Substitutions in an antibody Fv against the toxin RelE

The surface of the bacterial addiction module toxin RelE covered by this antibody Fv is mostly helical. A stretch rich in arginine and lysine lies beside an aromatic and aliphatic patch that extends onto a strand.

Target sequence: MLKIEKGTKYAVVYTKAFLRDFRRLDKSDRYDLQKLHTIIQQLADGEILDASPRHHRLHGDMQGFFECHIQGDWLLVYERREKELILVAQRTGTHSALFG

Starting Fv: VH: DVQLQESGPSLVKPSQTLSLTCSVTGDSITSGSLSWIRKFPGNRLEYMGFVILNLLKDYNPSLKSRISITRDTSKNQYYLDLNSVTTEDTATYYCANFSLSYWGQGTLVTVSA VL: DIVLTQSPATLSVTPGNSVSLSCRASQSIDDDLHWYQQKSHESPRLLIKYAKKRASGIPSRFSGSGSGTDFTLSINSVETEDFGMYFCQQDNDDFATFGGGTKLEIK

Predicted starting complex, target first:
Amino acid sequence: MLKIEKGTKYAVVYTKAFLRDFRRLDKSDRYDLQKLHTIIQQLADGEILDASPRHHRLHGDMQGFFECHIQGDWLLVYERREKELILVAQRTGTHSALFG
Amino acid sequence: DVQLQESGPSLVKPSQTLSLTCSVTGDSITSGSLSWIRKFPGNRLEYMGFVILNLLKDYNPSLKSRISITRDTSKNQYYLDLNSVTTEDTATYYCANFSLSYWGQGTLVTVSA
Amino acid sequence: DIVLTQSPATLSVTPGNSVSLSCRASQSIDDDLHWYQQKSHESPRLLIKYAKKRASGIPSRFSGSGSGTDFTLSINSVETEDFGMYFCQQDNDDFATFGGGTKLEIK
């Protein structure tokens, strides 16, 4: 897990898989990564994002995680560990790229 | 278009701190993500570290005790500090986006007494 | 660290002929292998991303193949502007690593 600087309610960490996903988005040159930053910042500040369909619990291999829509079919998969006050960015990308 | 430009001194003495600036101009869709890379004499490339989303920084373990990457978002600039340099730190230094698809022109830094 | 081993170190070719450059990874990196060209006095230029996908503006004479640990860059009908250094780069891990490079030079 990587470390970041804070001023947020939740310390943010990223997984290796998230970094790989982020590189794919960055290298495609088709995604406004500022939108991803905004959502991660809001989650780290403790904000509750708008209700479904943008924010819901995942199942199966990703049980215990949530997804939210960044824009269109672009998703962030995350986990907020309330006892530790940690936000884990797990995955990001299109629905087909993540669940396909 | 995004453009990256490295600047800083071309000569640094051993034991001093090497300090470089990366200025970012144009479309900033990269959203606060930047990498530093250096190329040694003999064409060996080394990834030094990164910042993404203006939030996350991490450094190559080989440099972790000596390297710092910082930013000033008001100037759209990123900074590299490498402490306690030796002649082995002589290299061309590049900034690039996180995925390494856009590179600056590079700046040669010579460490010499 | 993931080590990338490029071969050959130097490849001499007459313009018009075709060549293949090899990059081998010390562990599987899926398709997270990218190829760069660097000519004298220039920055690295991304040629191939994700083993097989040409970057924007790259001539069709460049192609990539492979996955896992064995990767190849092919240049069909080498042109005089193609001479220079070629690097492979992986980003399957937290930090990118680069191969030692192949120098493509005129025979």
């Amino acid at each position: 897990m990587l470390k970041i600087e804070k001023g947020t309610k939740y310390a943010v960490v990223y997984t290796k898989a998230f970094l790989r996903d982020f590189r794919r988005l960055d290298k495609s040159d088709r995604y406004d990564l500022q939108k991803l930053h905004t959502i991660i910042q809001q989650l780290a500040d403790g904000e509750i994002l708008d209700a479904s369909p943008r924010h819901h619990r995942l199942h199966g291999d990703m049980q215990g995680f949530f997804e939210c829509h960044i824009q269109g079919d672009w998703l962030l998969v995350y986990e907020r560990r309330e006892k530790e006050l940690i936000l884990v960015a797990q995955r990001t990308g299109t629905h087909s790229a993540l669940f396909g | 278009d995004v453009q990256l430009q490295e600047s800083g001194p071309s000569l640094v003495k051993p034991s001093q701190t090497l300090s470089l600036t990366c200025s970012v101009t144009g479309d900033s869709i990269t959203s606060g993500s930047l990498s530093w890379i250096r190329k040694f004499p003999g064409n060996r490339l080394e990834y030094m570290g990164f910042v993404i989303l203006n939030l996350l920084k991490d450094y190559n373990p080989s440099l972790k005790s000596r390297i710092s990457i910082t930013r000033d978002t008001s100037k759209n600039q990123y900074y590299l500090d490498l402490n306690s340099v030796t002649t082995e730190d002589t290299a061309t230094y590049y900034c690039a986006n996180f995925s390494l698809s856009y590179w600056g022109q590079g700046t040669l830094v010579t460490v010499s007494a | 660290d993931i080590v990338l081993t490029q071969s050959p170190a130097t490849l001499s070719v007459t313009p018009g002929n075709s060549v293949s450059l090899s990059c081998r990874a010390s562990q599987s990196i899926d398709d997270d292998l990218h190829w760069y060209q660097q000519k004298s006095h220039e920055s690295p230029r991304l040629l191939i991303k994700y083993a097989k996908k040409r970057a924007s503006g790259i001539p069709s004479r460049f192609s990539g193949s492979g996955s896992g640990t064995d990767f190849t860059l092919s240049i069909n009908s080498v042109e005089t502007e193609d001479f220079g250094m070629y690097f492979c780069q992986q980003d399957n891990d937290d930090f990118a690593t680069f191969g030692g490079g192949t120098k493509l030079e005129i025979k």

Every structure and binding change here comes from computer prediction, not laboratory measurement. Numbering is sequential along each chain. HC and LC mark the binder's heavy- and light-chain residues, and unmarked residues are the target's. Each variant is built on and compared with the template, the best design so far.

1. Problem: The first variant is HC N54L/L56Y, in CDR-H2. HC Asn54 has no lasting contact with the target, while HC Leu56 lies against Leu2, Lys3, Ile4 and Tyr14. Is it predicted to be a poorer binder than the starting design? Solution: No, it is a better binder in the model, and becomes the template. HC Leu54 nestles among Val12, His37, Ile40 and Gln41, and its backbone hydrogen-bonds to Tyr14. HC Tyr56 keeps only Tyr14. Covering this partly hydrophobic patch may help, though neither substitution is tested alone.

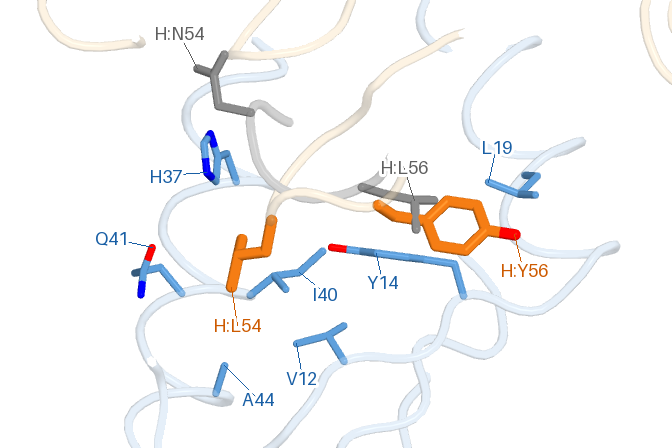
HC N54L/L56Y near Val12, Tyr14, His37, Ile40 and Gln41, with old side chains gray, new ones orange and target residues blue. These views use one predicted model apiece and draw its polar contacts as dashes; the discussion ignores those that don't recur across predictions.

2. Problem: In CDR-H3, HC Phe98 rests on Phe22 and Arg23, and HC Tyr102 touches and hydrogen-bonds to Asp29. Does HC F98W/Y102I sacrifice predicted binding strength? Solution: Yes, predicted strength is sacrificed, and the template stays. HC Trp98 keeps both neighbours and adds a backbone hydrogen bond to Asp26, but HC Ile102 only grazes Asp29, and HC Ser33 leaves Phe22. The missing hydroxyl or the bulkier ring could be responsible.

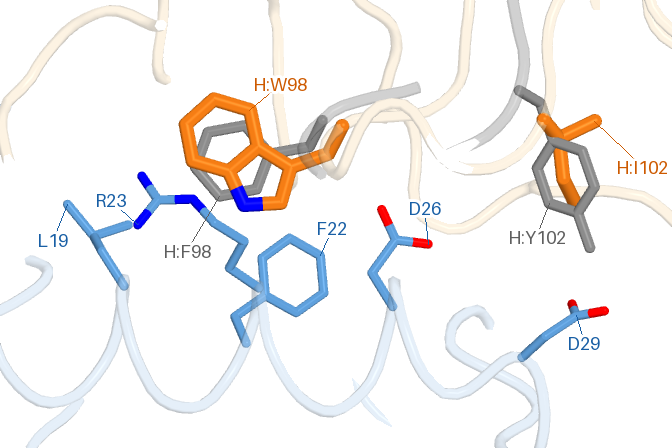
HC F98W/Y102I with Phe22, Arg23, Asp26 and Asp29.

3. Problem: HC Tyr56 leans on Tyr14, and LC Asp93 makes no persistent contact. Sort HC Y56S with LC D93G into one of three predicted bins: stronger binder, weaker binder, or no change. Solution: No change, so neither is kept. HC Ser56 still reaches Tyr14, and LC Gly93 brushes Arg23. A large ring at HC 56 appears dispensable.

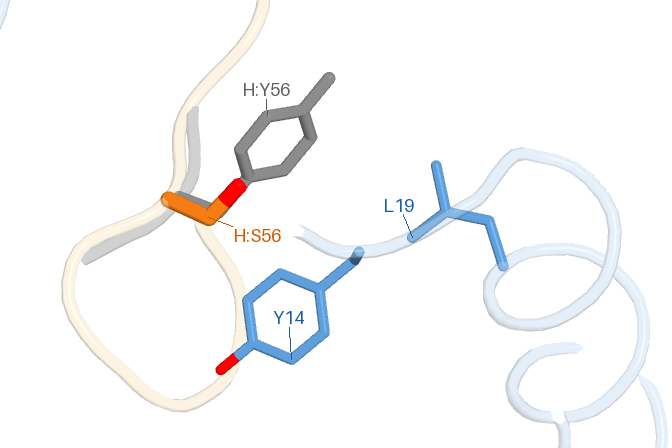
HC Y56S beside Tyr14 and Leu19.

4. Problem: This variant pairs HC S99K with LC Y50I. HC Ser99 sits against Arg23, Asp26 and Lys27, hydrogen-bonding to the latter two, while LC Tyr50 covers Arg24 and Lys27. In the model, does the pair tighten or loosen the complex? Solution: It loosens the modelled complex and is dropped. HC Lys99 forms salt bridges with Asp26 and Asp29, but the pose shifts, and HC Asn97 and HC Tyr102 lose their hydrogen bonds to those aspartates. LC Ile50 retains only Lys27. Lysine may be too long for this close-fitting polar site, although the isoleucine could also be costly.

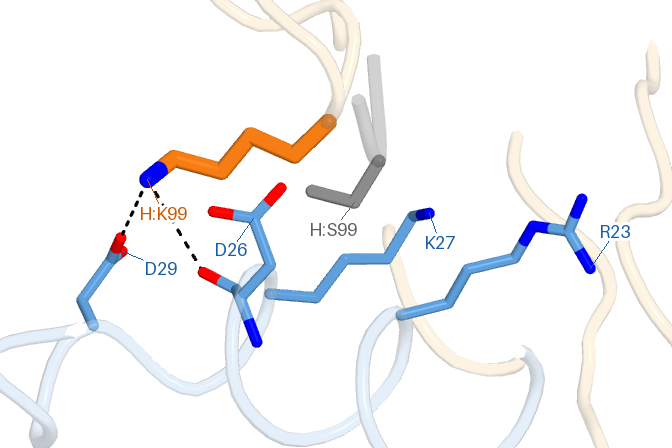
HC S99K among Arg23, Asp26, Lys27 and Asp29.

5. Problem: HC Leu54 contacts Val12, His37, Ile40 and Gln41, with a backbone hydrogen bond to Tyr14, while LC Ile29 stays off the target. Is HC L54M with LC I29V expected to bind more poorly than the template? Solution: No, it is predicted to be equivalent, and is not adopted. HC Met54 covers the same patch, HC Leu53 takes over the bond to Tyr14, and LC Val29 stays clear. The patch seems to accept either hydrophobic side chain.

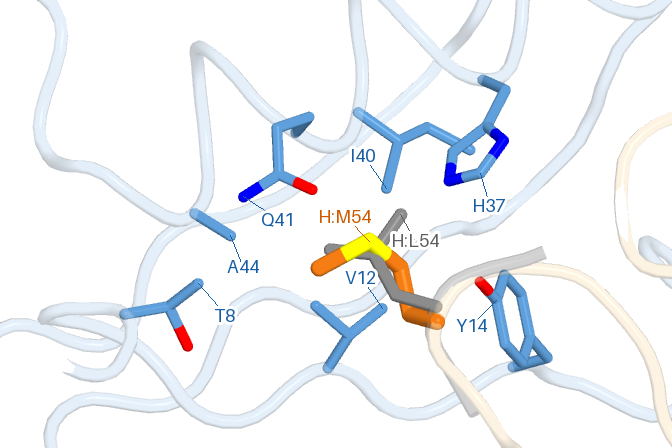
HC L54M with Val12, Tyr14, His37, Ile40 and Gln41.

6. Problem: LC Asp94, in CDR-L3, only skims Arg23. Does LC D94P sacrifice computed binding strength? Solution: No, computed strength is preserved, and the template stands. LC Pro94 meets Lys16 and Leu19, and the backbone here and at LC Asp93 hydrogen-bonds to Arg23. These additions may merely offset the loss of an acid near a basic surface.

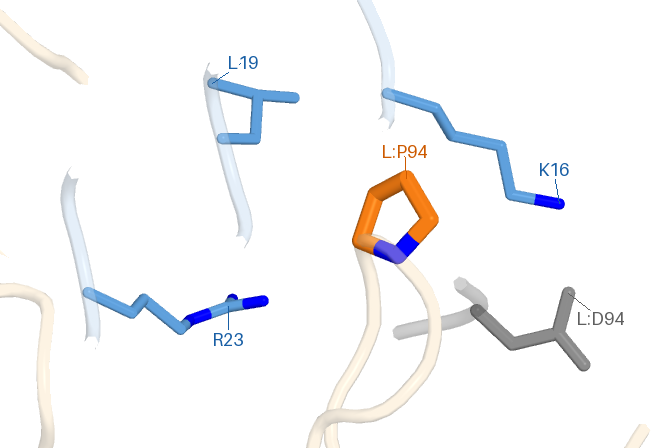
LC D94P near Lys16, Leu19 and Arg23, with the old binder overlaid on the new pose.

7. Problem: LC Asp91 lies against Arg23 and hydrogen-bonds to it through the backbone. Is LC D91E predicted to give a stronger binder, a weaker binder, or no change? Solution: No change, and it is set aside. LC Glu91 forms salt bridges with Arg23 and Lys27 but gives up the backbone bond, perhaps an even trade.

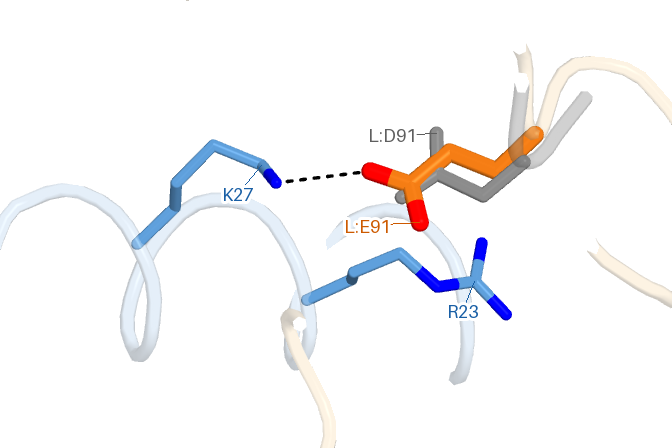
LC D91E with Arg23 and Lys27.

8. Problem: HC Ser33 touches Phe22, and LC Tyr50 spans Arg24 and Lys27. In the model, does HC S33L with LC Y50I tighten or loosen the complex? Solution: It loosens the modelled complex, so the template remains. HC Leu33 reaches Phe22 and the target's Leu33, but HC Ser31 loses its contacts and LC Ile50 keeps only Arg24. Both variants carrying LC Y50I fare worse, suggesting that a branched, nonpolar side chain suits this basic spot poorly, though it is never tested alone.

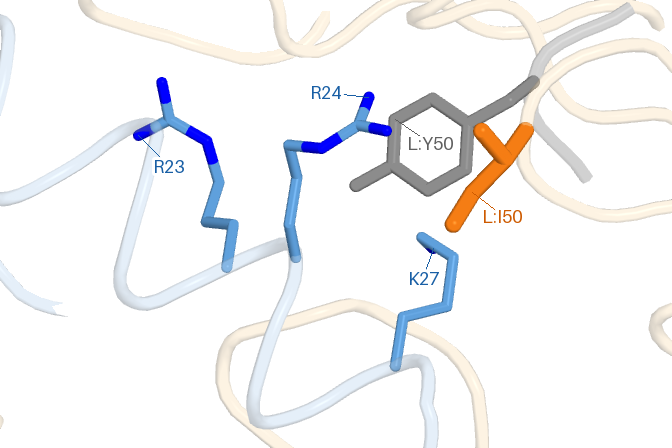
LC Y50I near Arg23, Arg24 and Lys27.

9. Problem: HC Leu53 sits among Tyr14, Phe18, Phe22 and His37, and HC Leu55 rests against Glu5. Is HC L53F/L55F a poorer predicted binder than the template? Solution: No, it comes out equivalent and is not kept. HC Phe53 gains Leu36, Ile40 and a backbone hydrogen bond to Tyr14 but loses Phe18, while HC Phe55 stays on Glu5. HC Ile52 leaves Phe22 and HC Leu54 leaves His37, so the extra bulk seems mainly to redistribute the packing.

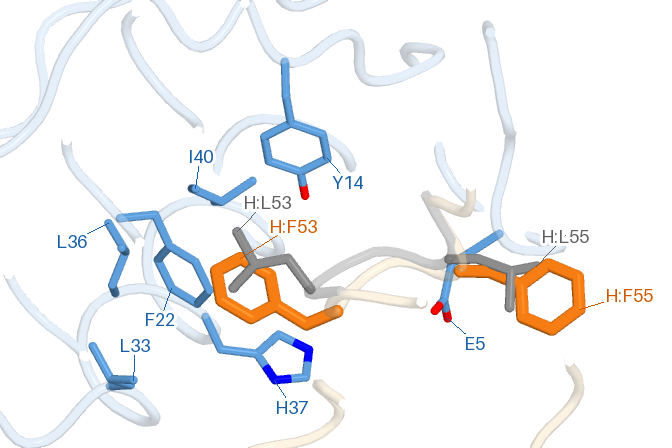
HC L53F/L55F with Glu5, Tyr14, Phe22, Leu36, His37 and Ile40.

10. Problem: The template's HC Leu55 touches only Glu5. Does HC L55G sacrifice predicted binding strength? Solution: No, predicted strength improves, and this becomes the template. HC Gly55 has no stable contact itself. HC Leu53 replaces HC Ser31 in forming a backbone hydrogen bond to His37, LC Asp32 pairs with Arg24, and the LC Asp93 backbone bonds to Arg23. Glycine may let CDR-H2 turn more easily than leucine or phenylalanine does, while removing a greasy group from beside an acid.

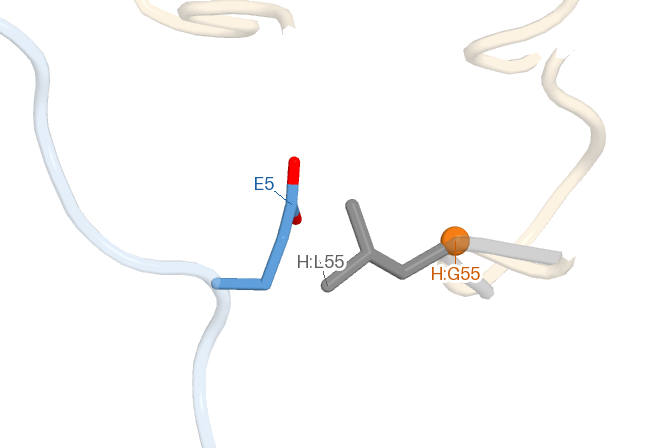
HC L55G next to Glu5.

11. Problem: In the new template, LC Asp91 forms salt bridges with Arg23 and Lys27, plus its backbone bond to Arg23. Which predicted bin fits LC D91E now: stronger, weaker, or no change? Solution: No change, so aspartate stays. LC Glu91 touches Arg23 but bridges only to Lys27, and LC Asp31 and LC Asp32 lose their pairing with Arg24. The contacts do not explain why this costs nothing evident.

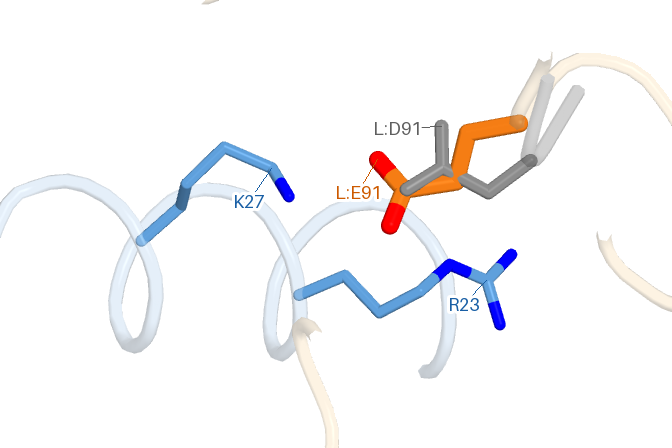
LC D91E beside Arg23 and Lys27.

12. Problem: Neither HC Ile29 nor LC Asn92 consistently touches the template's target. Does HC I29L with LC N92Y tighten or loosen the modelled complex? Solution: Neither; the predicted binding is essentially unchanged, and the pair is left out. HC Leu29 remains apart, while LC Tyr92 lies against Arg20 and LC Tyr50 hydrogen-bonds to the Arg24 backbone. These contacts may be too exposed to add much.

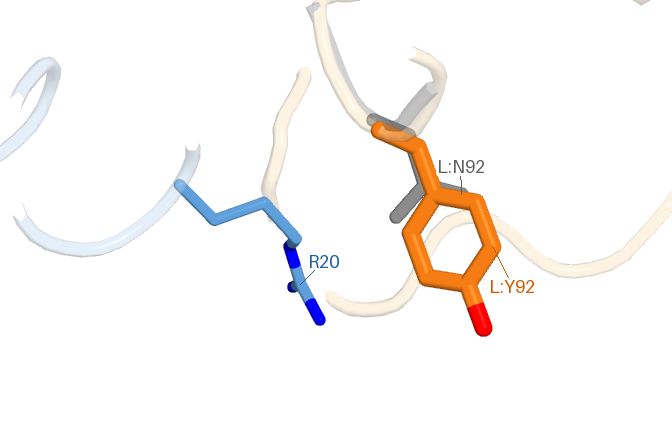
LC N92Y near Arg20.

13. Problem: HC I29L now comes alone, replacing an isoleucine that does not engage the target. Is the variant predicted to bind more poorly? Solution: No, it is modelled as equivalent, and isoleucine stays. HC Leu29 also makes no lasting contact, which probably explains why swapping isomers matters so little.

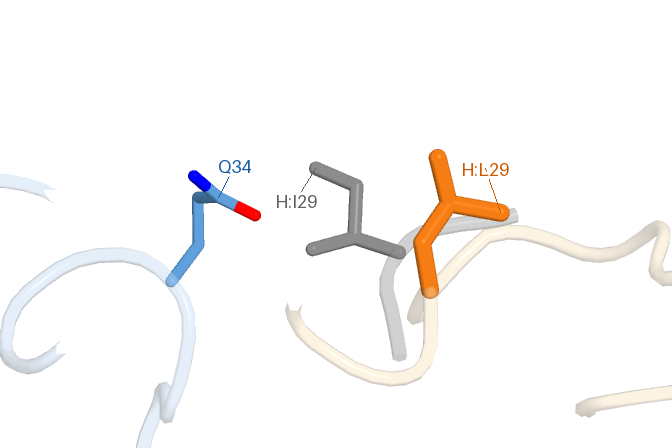
HC I29L with Gln34.

14. Problem: LC Asp91 pairs with Arg23 and Lys27, whereas LC Ala96 stands clear of the target. Does LC D91E/A96P sacrifice expected binding strength? Solution: No, expected strength is preserved, and the template carries on. LC Glu91 again touches Arg23 and bridges to Lys27, LC Pro96 stays clear, and LC Asp32 lets go of Arg24. Either acid seems adequate at LC 91.

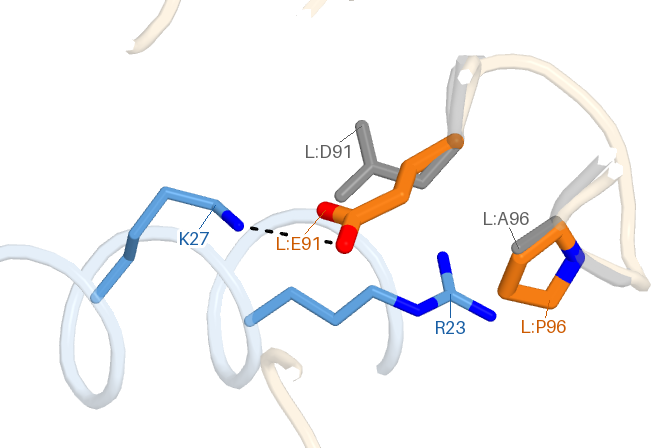
LC D91E/A96P with Arg23 and Lys27.

15. Problem: LC N92Y by itself replaces an asparagine with no regular target partner. Sort it by predicted effect: stronger binder, weaker binder, or no change. Solution: No change, and it is not retained. LC Tyr92 again meets Arg20. Aromatic rings often stack well with arginine, but a flexible surface arginine may offer little reward.

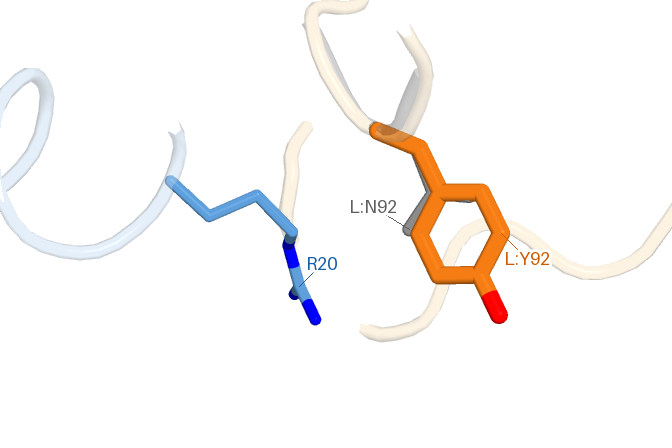
LC N92Y alongside Arg20.

16. Problem: HC Phe50 makes glancing contact with Leu19, and LC Tyr50 covers Arg24 and Lys27. In the model, does HC F50Y with LC Y50E tighten or loosen the complex? Solution: Neither; the modelled complex holds about as well, and the template stays. HC Tyr50 remains marginal, while LC Glu50 leaves Lys27 and forms a salt bridge with Arg24. Charge pairing may compensate for the lost ring, something isoleucine cannot offer.

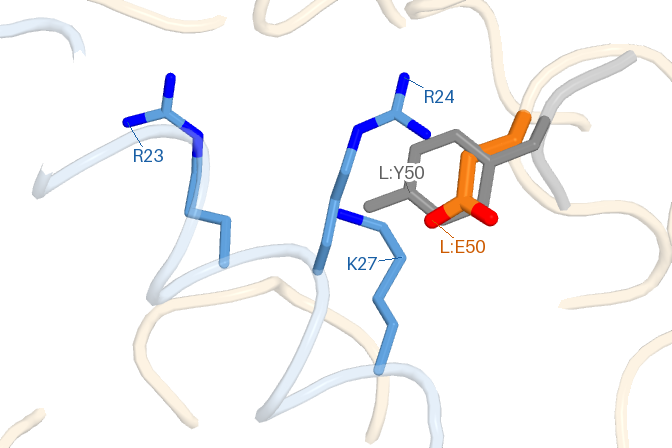
LC Y50E with Arg23, Arg24 and Lys27.

17. Problem: HC Thr30, in CDR-H1, has no sustained contact. Is HC T30S a poorer predicted binder than the template? Solution: No, it is computed to be equivalent and is not taken forward. HC Ser30 just brushes Gln34, so the missing methyl group probably matters little at this edge.

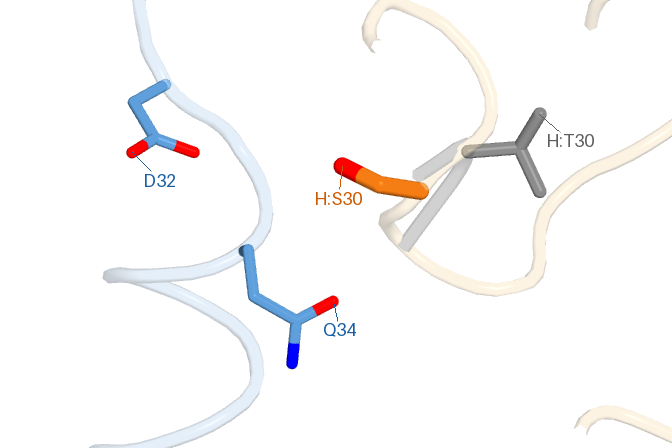
HC T30S near the target's Asp32 and Gln34.

18. Problem: In the current template, LC Asp94 lightly touches Lys16 and Arg23. Does LC D94P sacrifice modelled binding strength here? Solution: No, modelled strength is preserved, and aspartate stays. LC Pro94 again contacts Lys16 and Leu19 and bonds to Arg23 through its backbone, while LC Asp91 loses its own backbone bond to Arg23. Gains and losses appear to balance.

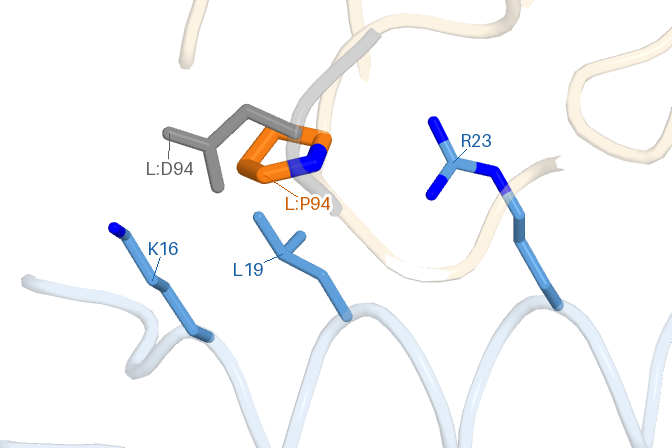
LC D94P with Lys16, Leu19 and Arg23.

The best design overall is variant 10, carrying HC N54L/L55G/L56Y. It is predicted to bind better than the start, with a confidently modelled interface.

Final Fv: VH: DVQLQESGPSLVKPSQTLSLTCSVTGDSITSGSLSWIRKFPGNRLEYMGFVILLGYKDYNPSLKSRISITRDTSKNQYYLDLNSVTTEDTATYYCANFSLSYWGQGTLVTVSA VL: DIVLTQSPATLSVTPGNSVSLSCRASQSIDDDLHWYQQKSHESPRLLIKYAKKRASGIPSRFSGSGSGTDFTLSINSVETEDFGMYFCQQDNDDFATFGGGTKLEIK

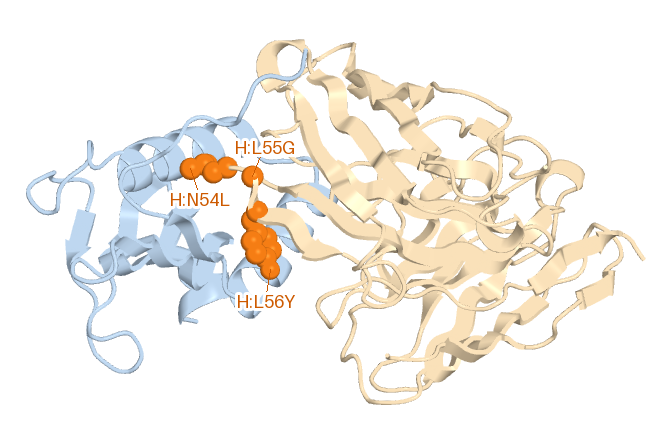
The whole final complex, with the target pale blue, the binder pale orange and side chains that differ from the start as orange spheres.

On RelE's hydrophobic patch, the predictions favor nonpolar side chains from CDR-H2: HC Ile52 and HC Leu53 against Tyr14 and Phe22, and leucine or methionine at HC 54 against His37, Ile40 and Gln41. Glycine is favored at HC 55, the only substitution that improves predicted binding on its own, while HC 56 appears to tolerate a small side chain.

In CDR-H3, they favor keeping HC Phe98 on Phe22 and Arg23, small polar HC Asn97 and HC Ser99 at Asp26, and the HC Tyr102 hydroxyl at Asp29. Opposite Arg20, Arg23, Arg24 and Lys27, the favored design presents acids at LC 31, 32 and 91, with tyrosine or possibly glutamate at LC 50.

The combinations to avoid, by these predictions, are HC F98W/Y102I and LC Y50I with either HC S99K or HC S33L, although the blame within each pair is unresolved. Extra contacts at the rim, such as those from LC Tyr92 or LC Pro94, bring no predicted gain.